A binder for this site has to cover nonpolar side chains while accommodating the charged ones among them. The surface, on the RNA 2',3'-cyclic phosphodiesterase of Candidatus Acetothermia bacterium, mixes leucine, valine and phenylalanine with acidic and basic residues across helices, strands and loops.

Target sequence: MRLFFCVELDDAAKRDLGCLIEHLKPRCGDAKWVAPENLHLTLRFLGEVGEDRLGELENLAQTVAGEFRPFTLELGKLSAFPSPKRARVLWVGPVKGEDRFVELMRAVEEGVRRLGFKPETKDPTAHVTMARFRSPRDLSGLLAEVEFKDVLPVEVREITLMRSTLRPEGPIYTPVFRVPLGGS

Starting design, a helical minibinder of 91 residues: MSEAHLRAVRLVLEVQREHLEALREAARRGDREAMERAFARMRALEGLMRSWRAMERDPERGPGLSPEYRETYRELFAVYREAKRVYRAAQ

Structure prediction before any mutation:
């Protein structure tokens, strides 16, 4: 099973980001755009995982979730990986609440390492992927032009283990379990 | 160009109308938290509206915009103006 831990977005946030995506599409050229129903905040990609490990992943999620209270992100930073000038991934990130989200990402990372998963090598960055490009694109002009400040509240209330199933028309995401943060 | 842009402006108009209705409903029941959430979502999309305004004013791109695009954009601006009025009245 291809699995990842994430924070899901509510329907309103997905529709608002859908507006941003439709706004950007005619200005970006060819890209693989994330369907609005698939938008999420990744906590940790796990890769291919056997079904026999789901119990320990749920226990991990319960332990990590119990260490956090629900909190709010405010999404508004439009950016790209590895950089706006050499964009391969176009994304939106937080202008507020990032430190708390990164703490959650690190707690999940620490937990999955104890279960024997290969350590993540990159520093955590809270983001919602909107598009991927086959080859690097210079989006620096576009990103300077589009203002998106202080604007999209996202409630972080639970950790989801998500299954990704690849289809010809794109990935299908199916929740395996959801664990609420403490005090929610 | 103008067809893809029109689709985007129409979607934002639809979504902003939904947010305006949520704002009005929250105002009617005195739910300040819901009012702040609805208006925050409308502000989130304001940057897109400014981006389209800049494009409309571009001497190379503006003349290619259809009457349907300009009409939809005007309606979008009116919805956002009404939202600001409702929000301020409840402060």
């Amino acid at each position: 099973m291809r699995l990842f831990f994430c924070v899901e977005l509510d329907d309103a946030a997905k529709r608002d980001l859908g507006c941003l995506i439709e706004h950007l599409k005619p200005r970006c050229g060819d890209a693989k755009w994330v369907a609005p129903e698939n938008l999420h905040l990744t906590l940790r990609f796990l890769g291919e995982v056997g079904e026999d490990r789901l119990g320990e992943l749920e226990n991990l999620a319960q332990t990590v979730a119990g260490e956090f209270r629900p909190f709010t992100l405010e999404l508004g930073k439009l950016s790209a990986f590895p950089s706006p000038k050499r964009a391969r991934v176009l994304w939106v990130g937080p202008v507020k609440g990032e430190d708390r989200f990164v703490e959650l990402m690190r707690a999940v990372e620490e937990g999955v390492r104890r279960l024997g998963f290969k350590p993540e090598t990159k520093d955590p960055t809270a983001h919602v992927t909107m598009a991927r490009f086959r080859s690097p694109r210079d989006l620096s002009g576009l990103l300077a032009e589009v203002e998106f400040k202080d604007v999209l509240p996202v409630e972080v209330r639970e950790i989801t283990l998500m299954r990704s199933t690849l289809r010809p028309e794109g990935p299908i995401y199916t929740p395996v379990f959801r664990v609420p943060l403490g005090g929610s | 160009m103008s067809e893809a842009h029109l689709r985007a402006v129409r979607l934002v108009l639809e979504v902003q109308r939904e947010h305006l209705e949520a704002l009005r409903e929250a105002a009617r029941r005195g739910d300040r938290e819901a009012m702040e959430r609805a208006f925050a979502r409308m502000r989130a999309l304001e940057g897109l509206m400014r981006s389209w305004r800049a494009m409309e004013r571009d001497p190379e791109r503006g003349p290619g915009l259809s009457p349907e695009y300009r009409e939809t954009y005007r309606e979008l601006f009116a919805v956002y103006r009404e939202a600001k009025r409702v929000y301020r009245a409840a402060q």

Structures and outcomes alike are computed, so every verdict rests on prediction rather than measurement. Each mutant is made from the running best and compared with it.

## Mutant 1: L11W/R41N/G47K

On binder helix 1, L11 rests against target C19 and E22. On helix 2, R41 forms salt bridges with target D10 and D16, and G47 grazes target E147. This mutant is predicted to bind far worse and is dropped. It has no reliable pose; losing the salt bridges is a plausible cause, but no substitution is isolated.

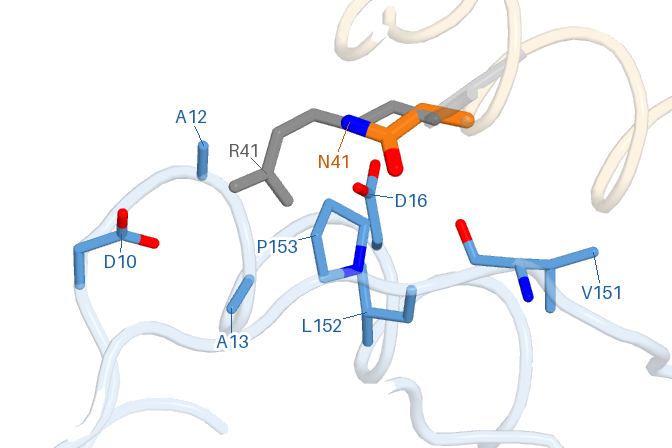
R41N overlaid on the earlier pose near target D10 and D16, with the old side chain gray, the new one orange and target residues blue. Here and below, any dashes link polar atoms that lie close in one sampled model; a bond that most other predictions lack is treated as absent in the text.

## Mutant 2: A8G

Binder A8, on helix 1, lies against target E22. The computed verdict is an equivalent binder, and the starting design stays. Glycine only brushes E22, suggesting that the alanine methyl contributes little.

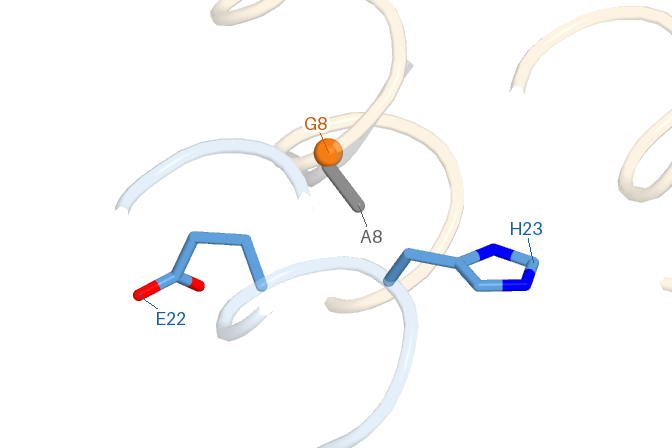
A8G beside target E22 and H23.

## Mutant 3: R41K/S51K

Binder R41 pairs with target D10 and D16, while S51, further along helix 2, hydrogen-bonds to target R27. Together, the substitutions are a large setback for predicted binding and are discarded. No dependable pose emerges. Lysine keeps the charge but may miss arginine's spread of hydrogen bond donors; S51K could also repel R27.

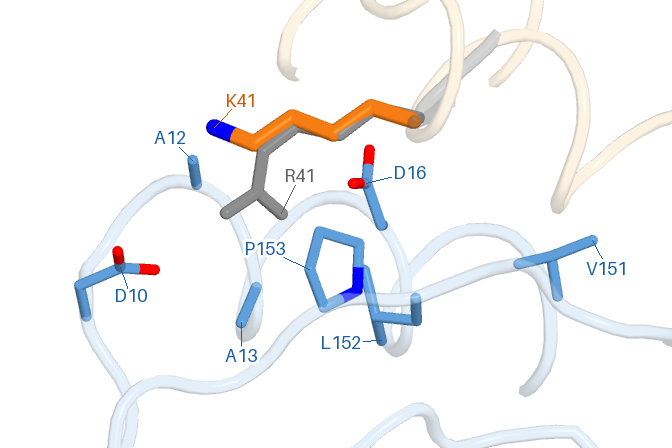
R41K overlaid on the earlier pose near target D10, D16 and P153.

## Mutant 4: L11H

Binder L11 covers target C19 and E22. With histidine there, the design is expected to bind worse, so leucine stays. The mutant cannot be placed with confidence, but a polar ring probably suits the cysteine and the glutamate's carbon chain less well than leucine does.

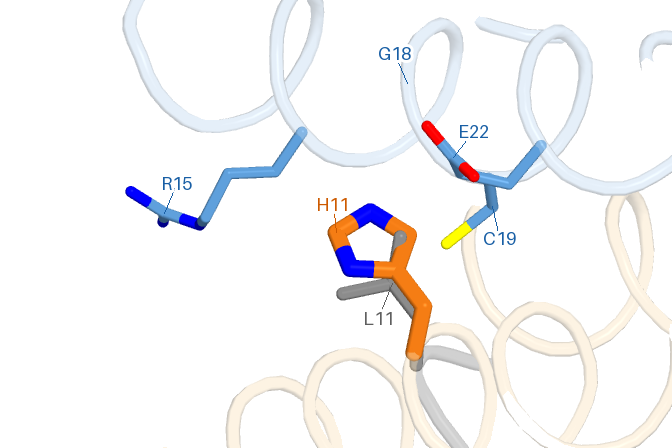
L11H near target R15, C19 and E22.

## Mutant 5: H5Y

Early in helix 1, binder H5 meets target P26. The prediction is an improved binder, and H5Y enters the running best. Tyrosine keeps that contact and reaches target R27, which binder M55 now also touches. The larger ring likely offers more surface to the proline and the arginine's aliphatic stem.

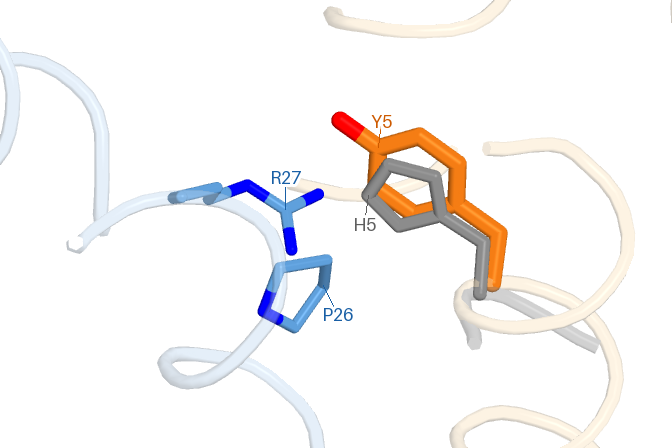
H5Y beside target P26 and R27.

## Mutant 6: R41I/M55E

Besides its salt bridges, binder R41 now hydrogen-bonds to the backbone of target P153; M55 lies against target R27 and L142. The pair sets modelled binding far back and is not kept. The pose is unresolved, and either change may contribute: isoleucine cannot make arginine's polar bonds, and glutamate puts charge into a packing contact.

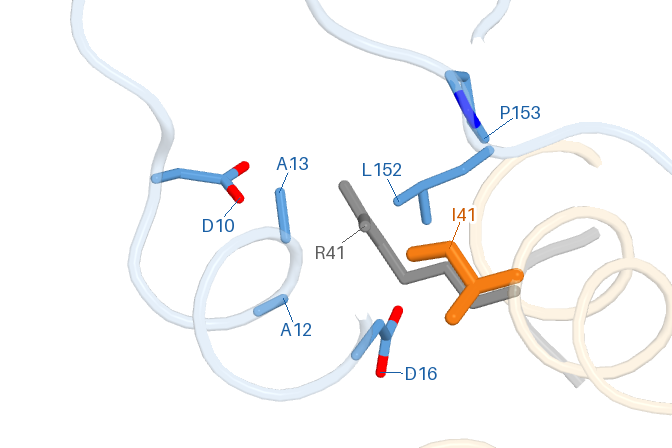
R41I near target D10, D16 and P153.

## Mutant 7: A40R/A44F

On binder helix 2, A40 skims target V151, and A44 sits against target V151 and L152. This mutant is predicted to bind far better and becomes the running best. R40 forms a salt bridge with target E74, while F44 contacts target F148, V151 and L152. Charge pairing and fuller coverage of a hydrophobic patch probably help, though their shares cannot be separated.

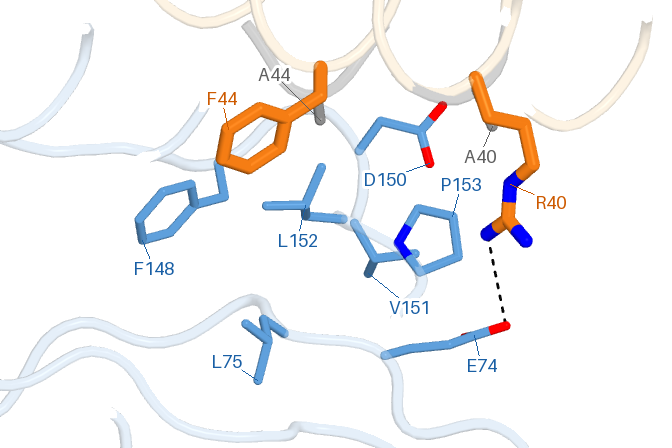
A40R/A44F with target E74, F148, V151 and L152.

## Mutant 8: R7E/R41A/L45A

Binder R7 grazes target E22, R41 bridges target D10 and D16, and L45 leans on target D16 and C19. The computed verdict is a severely impaired binder, which is set aside. No trustworthy pose is found. The alanines presumably remove both salt bridges and packing, and E7 may repel target E22.

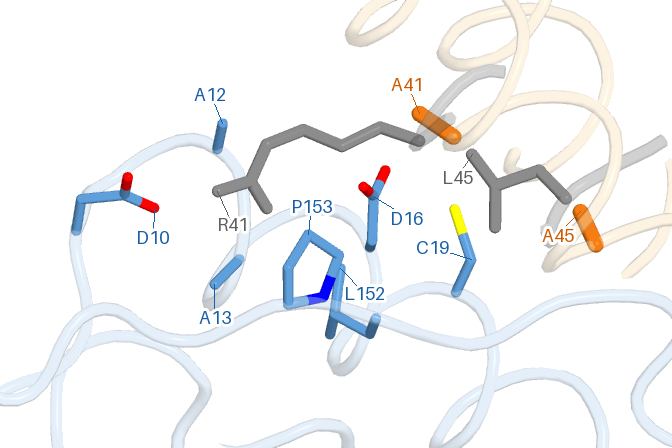
R41A/L45A near target D10, D16 and C19.

## Mutant 9: A27V

Binder A27, on helix 1, has no persistent contact with the target. The substitution is neutral for predicted binding and is not adopted. Valine makes no lasting contact either, which likely explains the indifference.

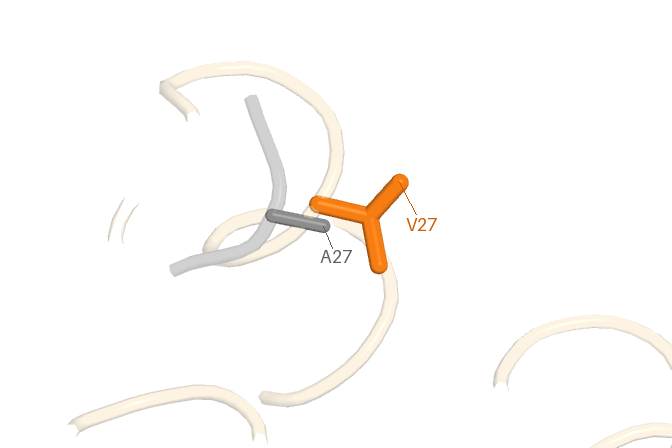
A27V, with no target residue near enough to draw.

## Mutant 10: A8Y/V9N/E14G

Along binder helix 1, A8 touches target E22 and H23, V9 brushes H23, and E14 pairs with target R15. The mutant is expected to bind about as well, leaving the running best unchanged. Y8 keeps alanine's partners, N9 and G14 disengage, and Y5 leaves target P26. New packing of binder E18 against target R15, and R41 against target P153, may compensate.

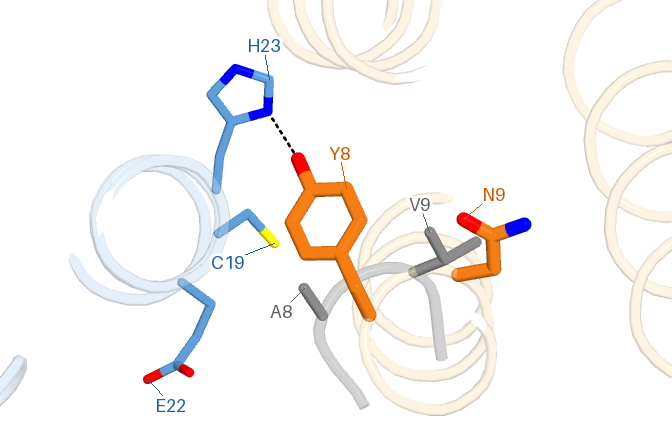
A8Y/V9N near target C19, E22 and H23.

## Mutant 11: W52A/R61I

Binder W52, on helix 2, rests against target H23, and loop residue R61 just reaches target E145. The prediction is an equivalent binder, and the running best stands. A52 scarcely meets H23, I61 has no stable contact, and binder R50 approaches the like-charged target K149. Despite its size, the tryptophan appears dispensable.

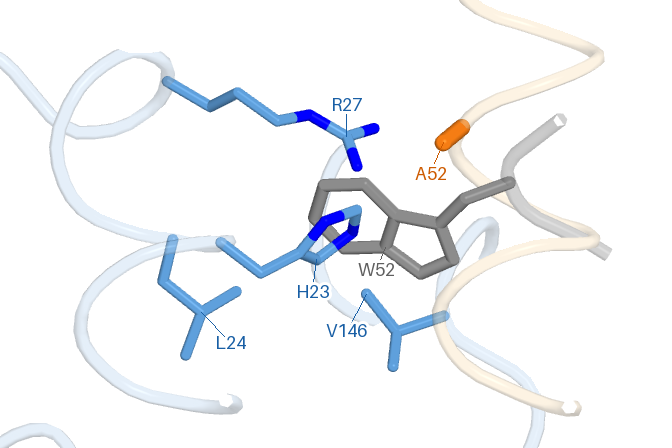
W52A near target H23, L24, R27 and V146.

## Mutant 12: R37T/W52A/E71R

Binder W52 contacts target H23, whereas R37 on helix 2 and E71 on helix 3 have no steady target partner. Introduced together, these substitutions improve predicted binding, and all are carried forward. A52 grazes target H23 and R27, T37 and R71 stay uninvolved, and binder R40 gains packing against target D150. The contacts do not clearly explain the gain.

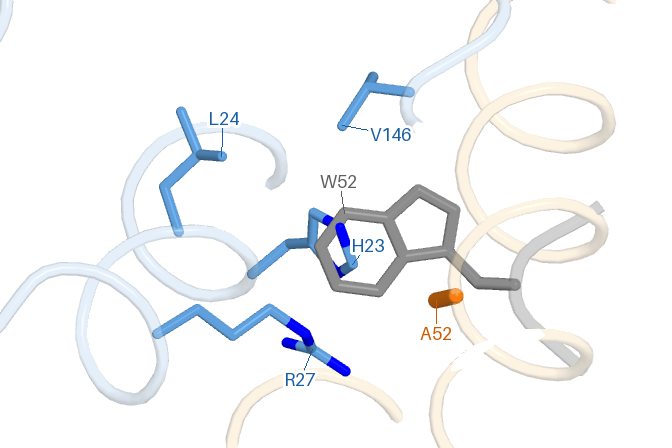
W52A beside target H23 and R27.

## Mutant 13: Y5R/V12Q/R40A

Binder Y5 covers target P26 and R27, V12 meets target C19, and R40 pairs with target E74 and D150. This mutant is modelled to bind worse and is dropped. R5 disengages and A40 loses the salt bridges, which probably outweighs a new hydrogen bond from Q12 to target H23.

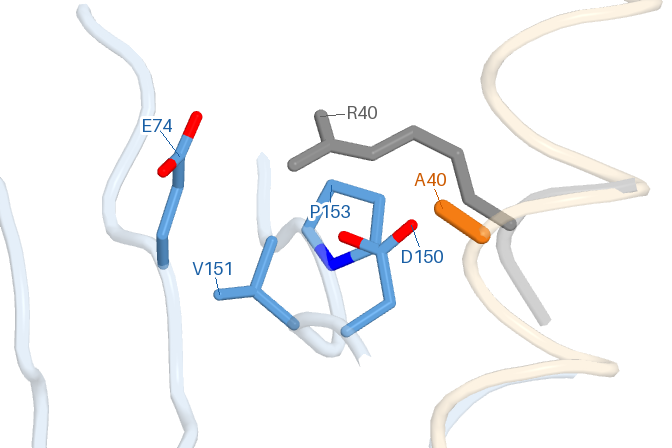
R40A near target E74 and D150.

## Mutant 14: L11E/E18A/R41K

Binder L11 lies against target C19 and E22, E18 pairs with target R15, and R41 with target D10 and D16. The computed verdict is a greatly impaired binder, and nothing is kept. E11 only skims C19, A18 loses contact, and K41 retains just its packing against target L152. Binder E14 also loses its bridge to R15. Positive charge alone seems insufficient at position 41, although the other substitutions may share the blame.

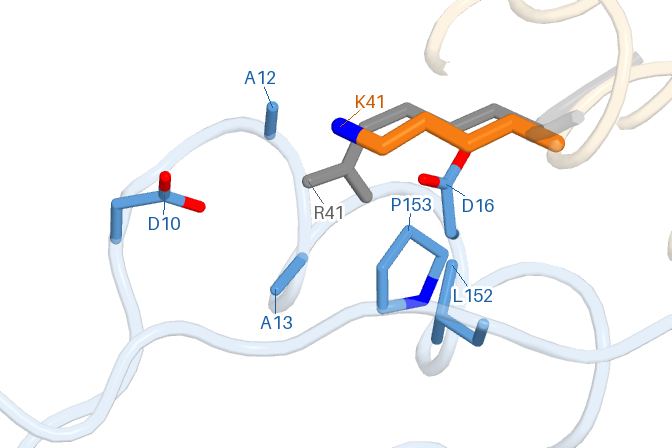
R41K near target D10, D16 and L152.

## Mutant 15: R7Y/V12K/R41H

Binder R7 brushes target E22, V12 touches target C19, and R41 bridges target D10 and D16. The combination leaves predicted binding about level and is not adopted. Y7 settles against E22, and K12 keeps C19 while hydrogen-bonding to target H23. H41 hydrogen-bonds to D16 and nestles against target A12, A13 and P153. Histidine may preserve enough of arginine's role, or the other new contacts may offset a loss.

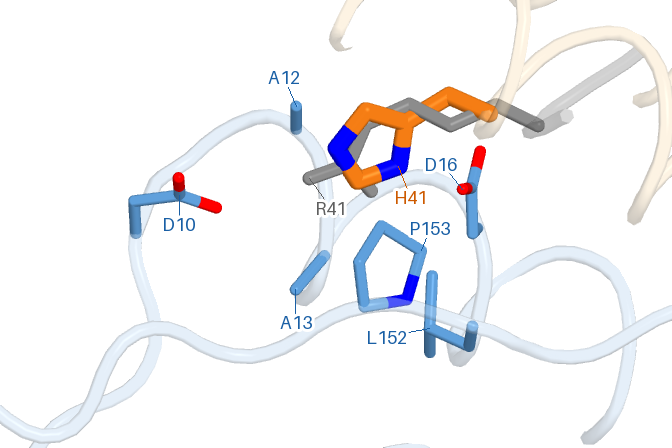
R41H among target A12, A13, D16 and P153.

## Mutant 16: F44L/M55I

Binder F44 contacts target F148, V151 and L152, and M55 now touches target E145. The mutant is expected to bind far worse and is discarded. L44 loses V151, and I55 shifts to target R27. Elsewhere, binder Y5, L45 and S51 lose contacts with target R27, D16 and E147, respectively. Leucine may underfill the hydrophobic patch, but the branched isoleucine could also disturb the fit.

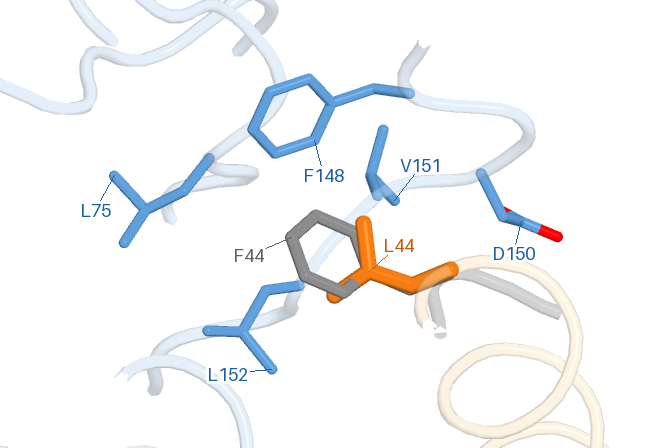
F44L beside target F148, V151 and L152.

## Mutant 17: G47R/A52F

Binder G47 lightly touches target E147 and K149, as A52 does target H23 and R27. The prediction is a comparable binder, so the running best holds. R47 lies along target K149 and D150, and F52 reaches target L20, H23, L24, R27 and V146. However, binder R40 loses its salt bridges to target E74 and D150, possibly cancelling the added packing.

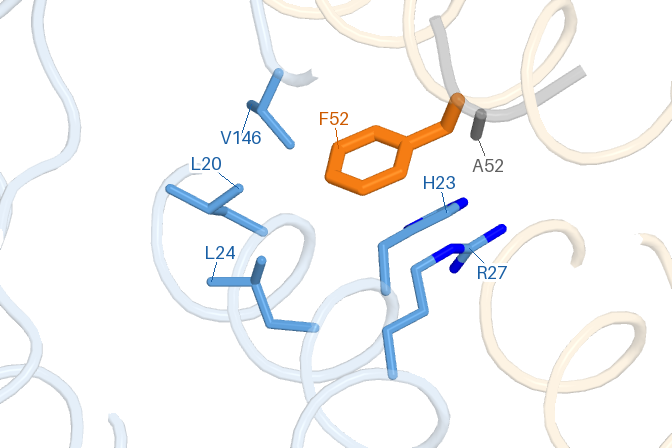
A52F among target L20, H23, L24, R27 and V146.

## Mutant 18: M49Q/E56L/R57E

On binder helix 2, M49 meets target H23, E56 forms a salt bridge with target R27, and R57 has no regular partner. These changes are neutral for modelled binding and are not retained. None of the new residues holds a target contact, and binder S51 and M55 lose theirs with target E147 and E145. This end of the interface seems to tolerate such losses.

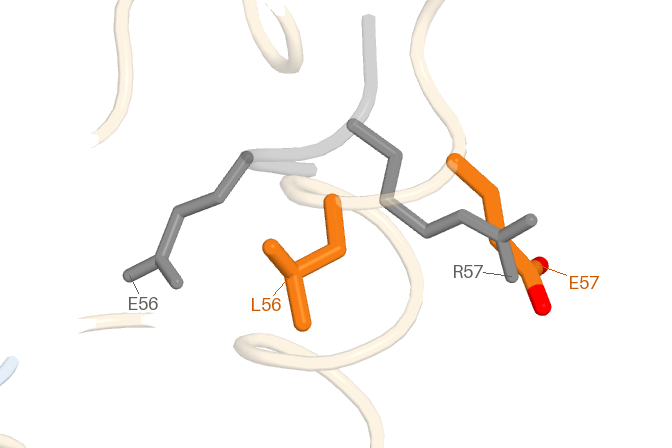
E56L/R57E, with the old binder overlaid on the new pose and no target residue near enough to draw.

## The overall best design

The best design is mutant 12, which carries H5Y/R37T/A40R/A44F/W52A/E71R. It is predicted to bind far better than the start, with a confidently modelled interface.

Final sequence: MSEAYLRAVRLVLEVQREHLEALREAARRGDREAMETAFRRMRFLEGLMRSARAMERDPERGPGLSPEYRRTYRELFAVYREAKRVYRAAQ

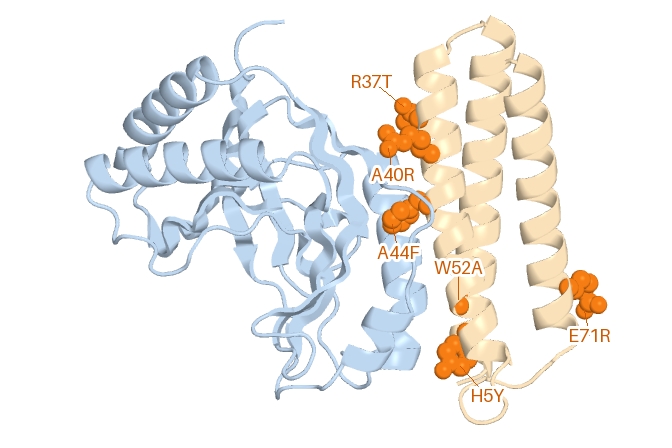
The whole final complex, with the target pale blue, the binder pale orange and side chains that differ from the start as orange spheres.

## What this target wants

The predictions favor a binder whose helix 2 sets basic residues beside a large hydrophobic one: R40 for target E74 and D150, R41 for target D10 and D16, and F44 for target F148, V151 and L152. Mutants carrying asparagine, lysine, isoleucine or alanine at binder position 41 all fare far worse, though always alongside other substitutions. The only replacement tolerated, also in combination, is histidine, which still hydrogen-bonds to D16.

On helix 1, the predictions favor tyrosine at position 5, against target P26 and R27, and nonpolar leucine at position 11, against target C19 and E22. Single substitutions support both choices. Binder positions 8, 27 and 52 are more permissive.

The predictions argue against polar residues at binder position 11 and, less directly, against shrinking positions 40 or 44 or giving up the polar bond from position 41 to target D16. Extra packing brings no evident predicted gain when it comes at the cost of R40's salt bridges.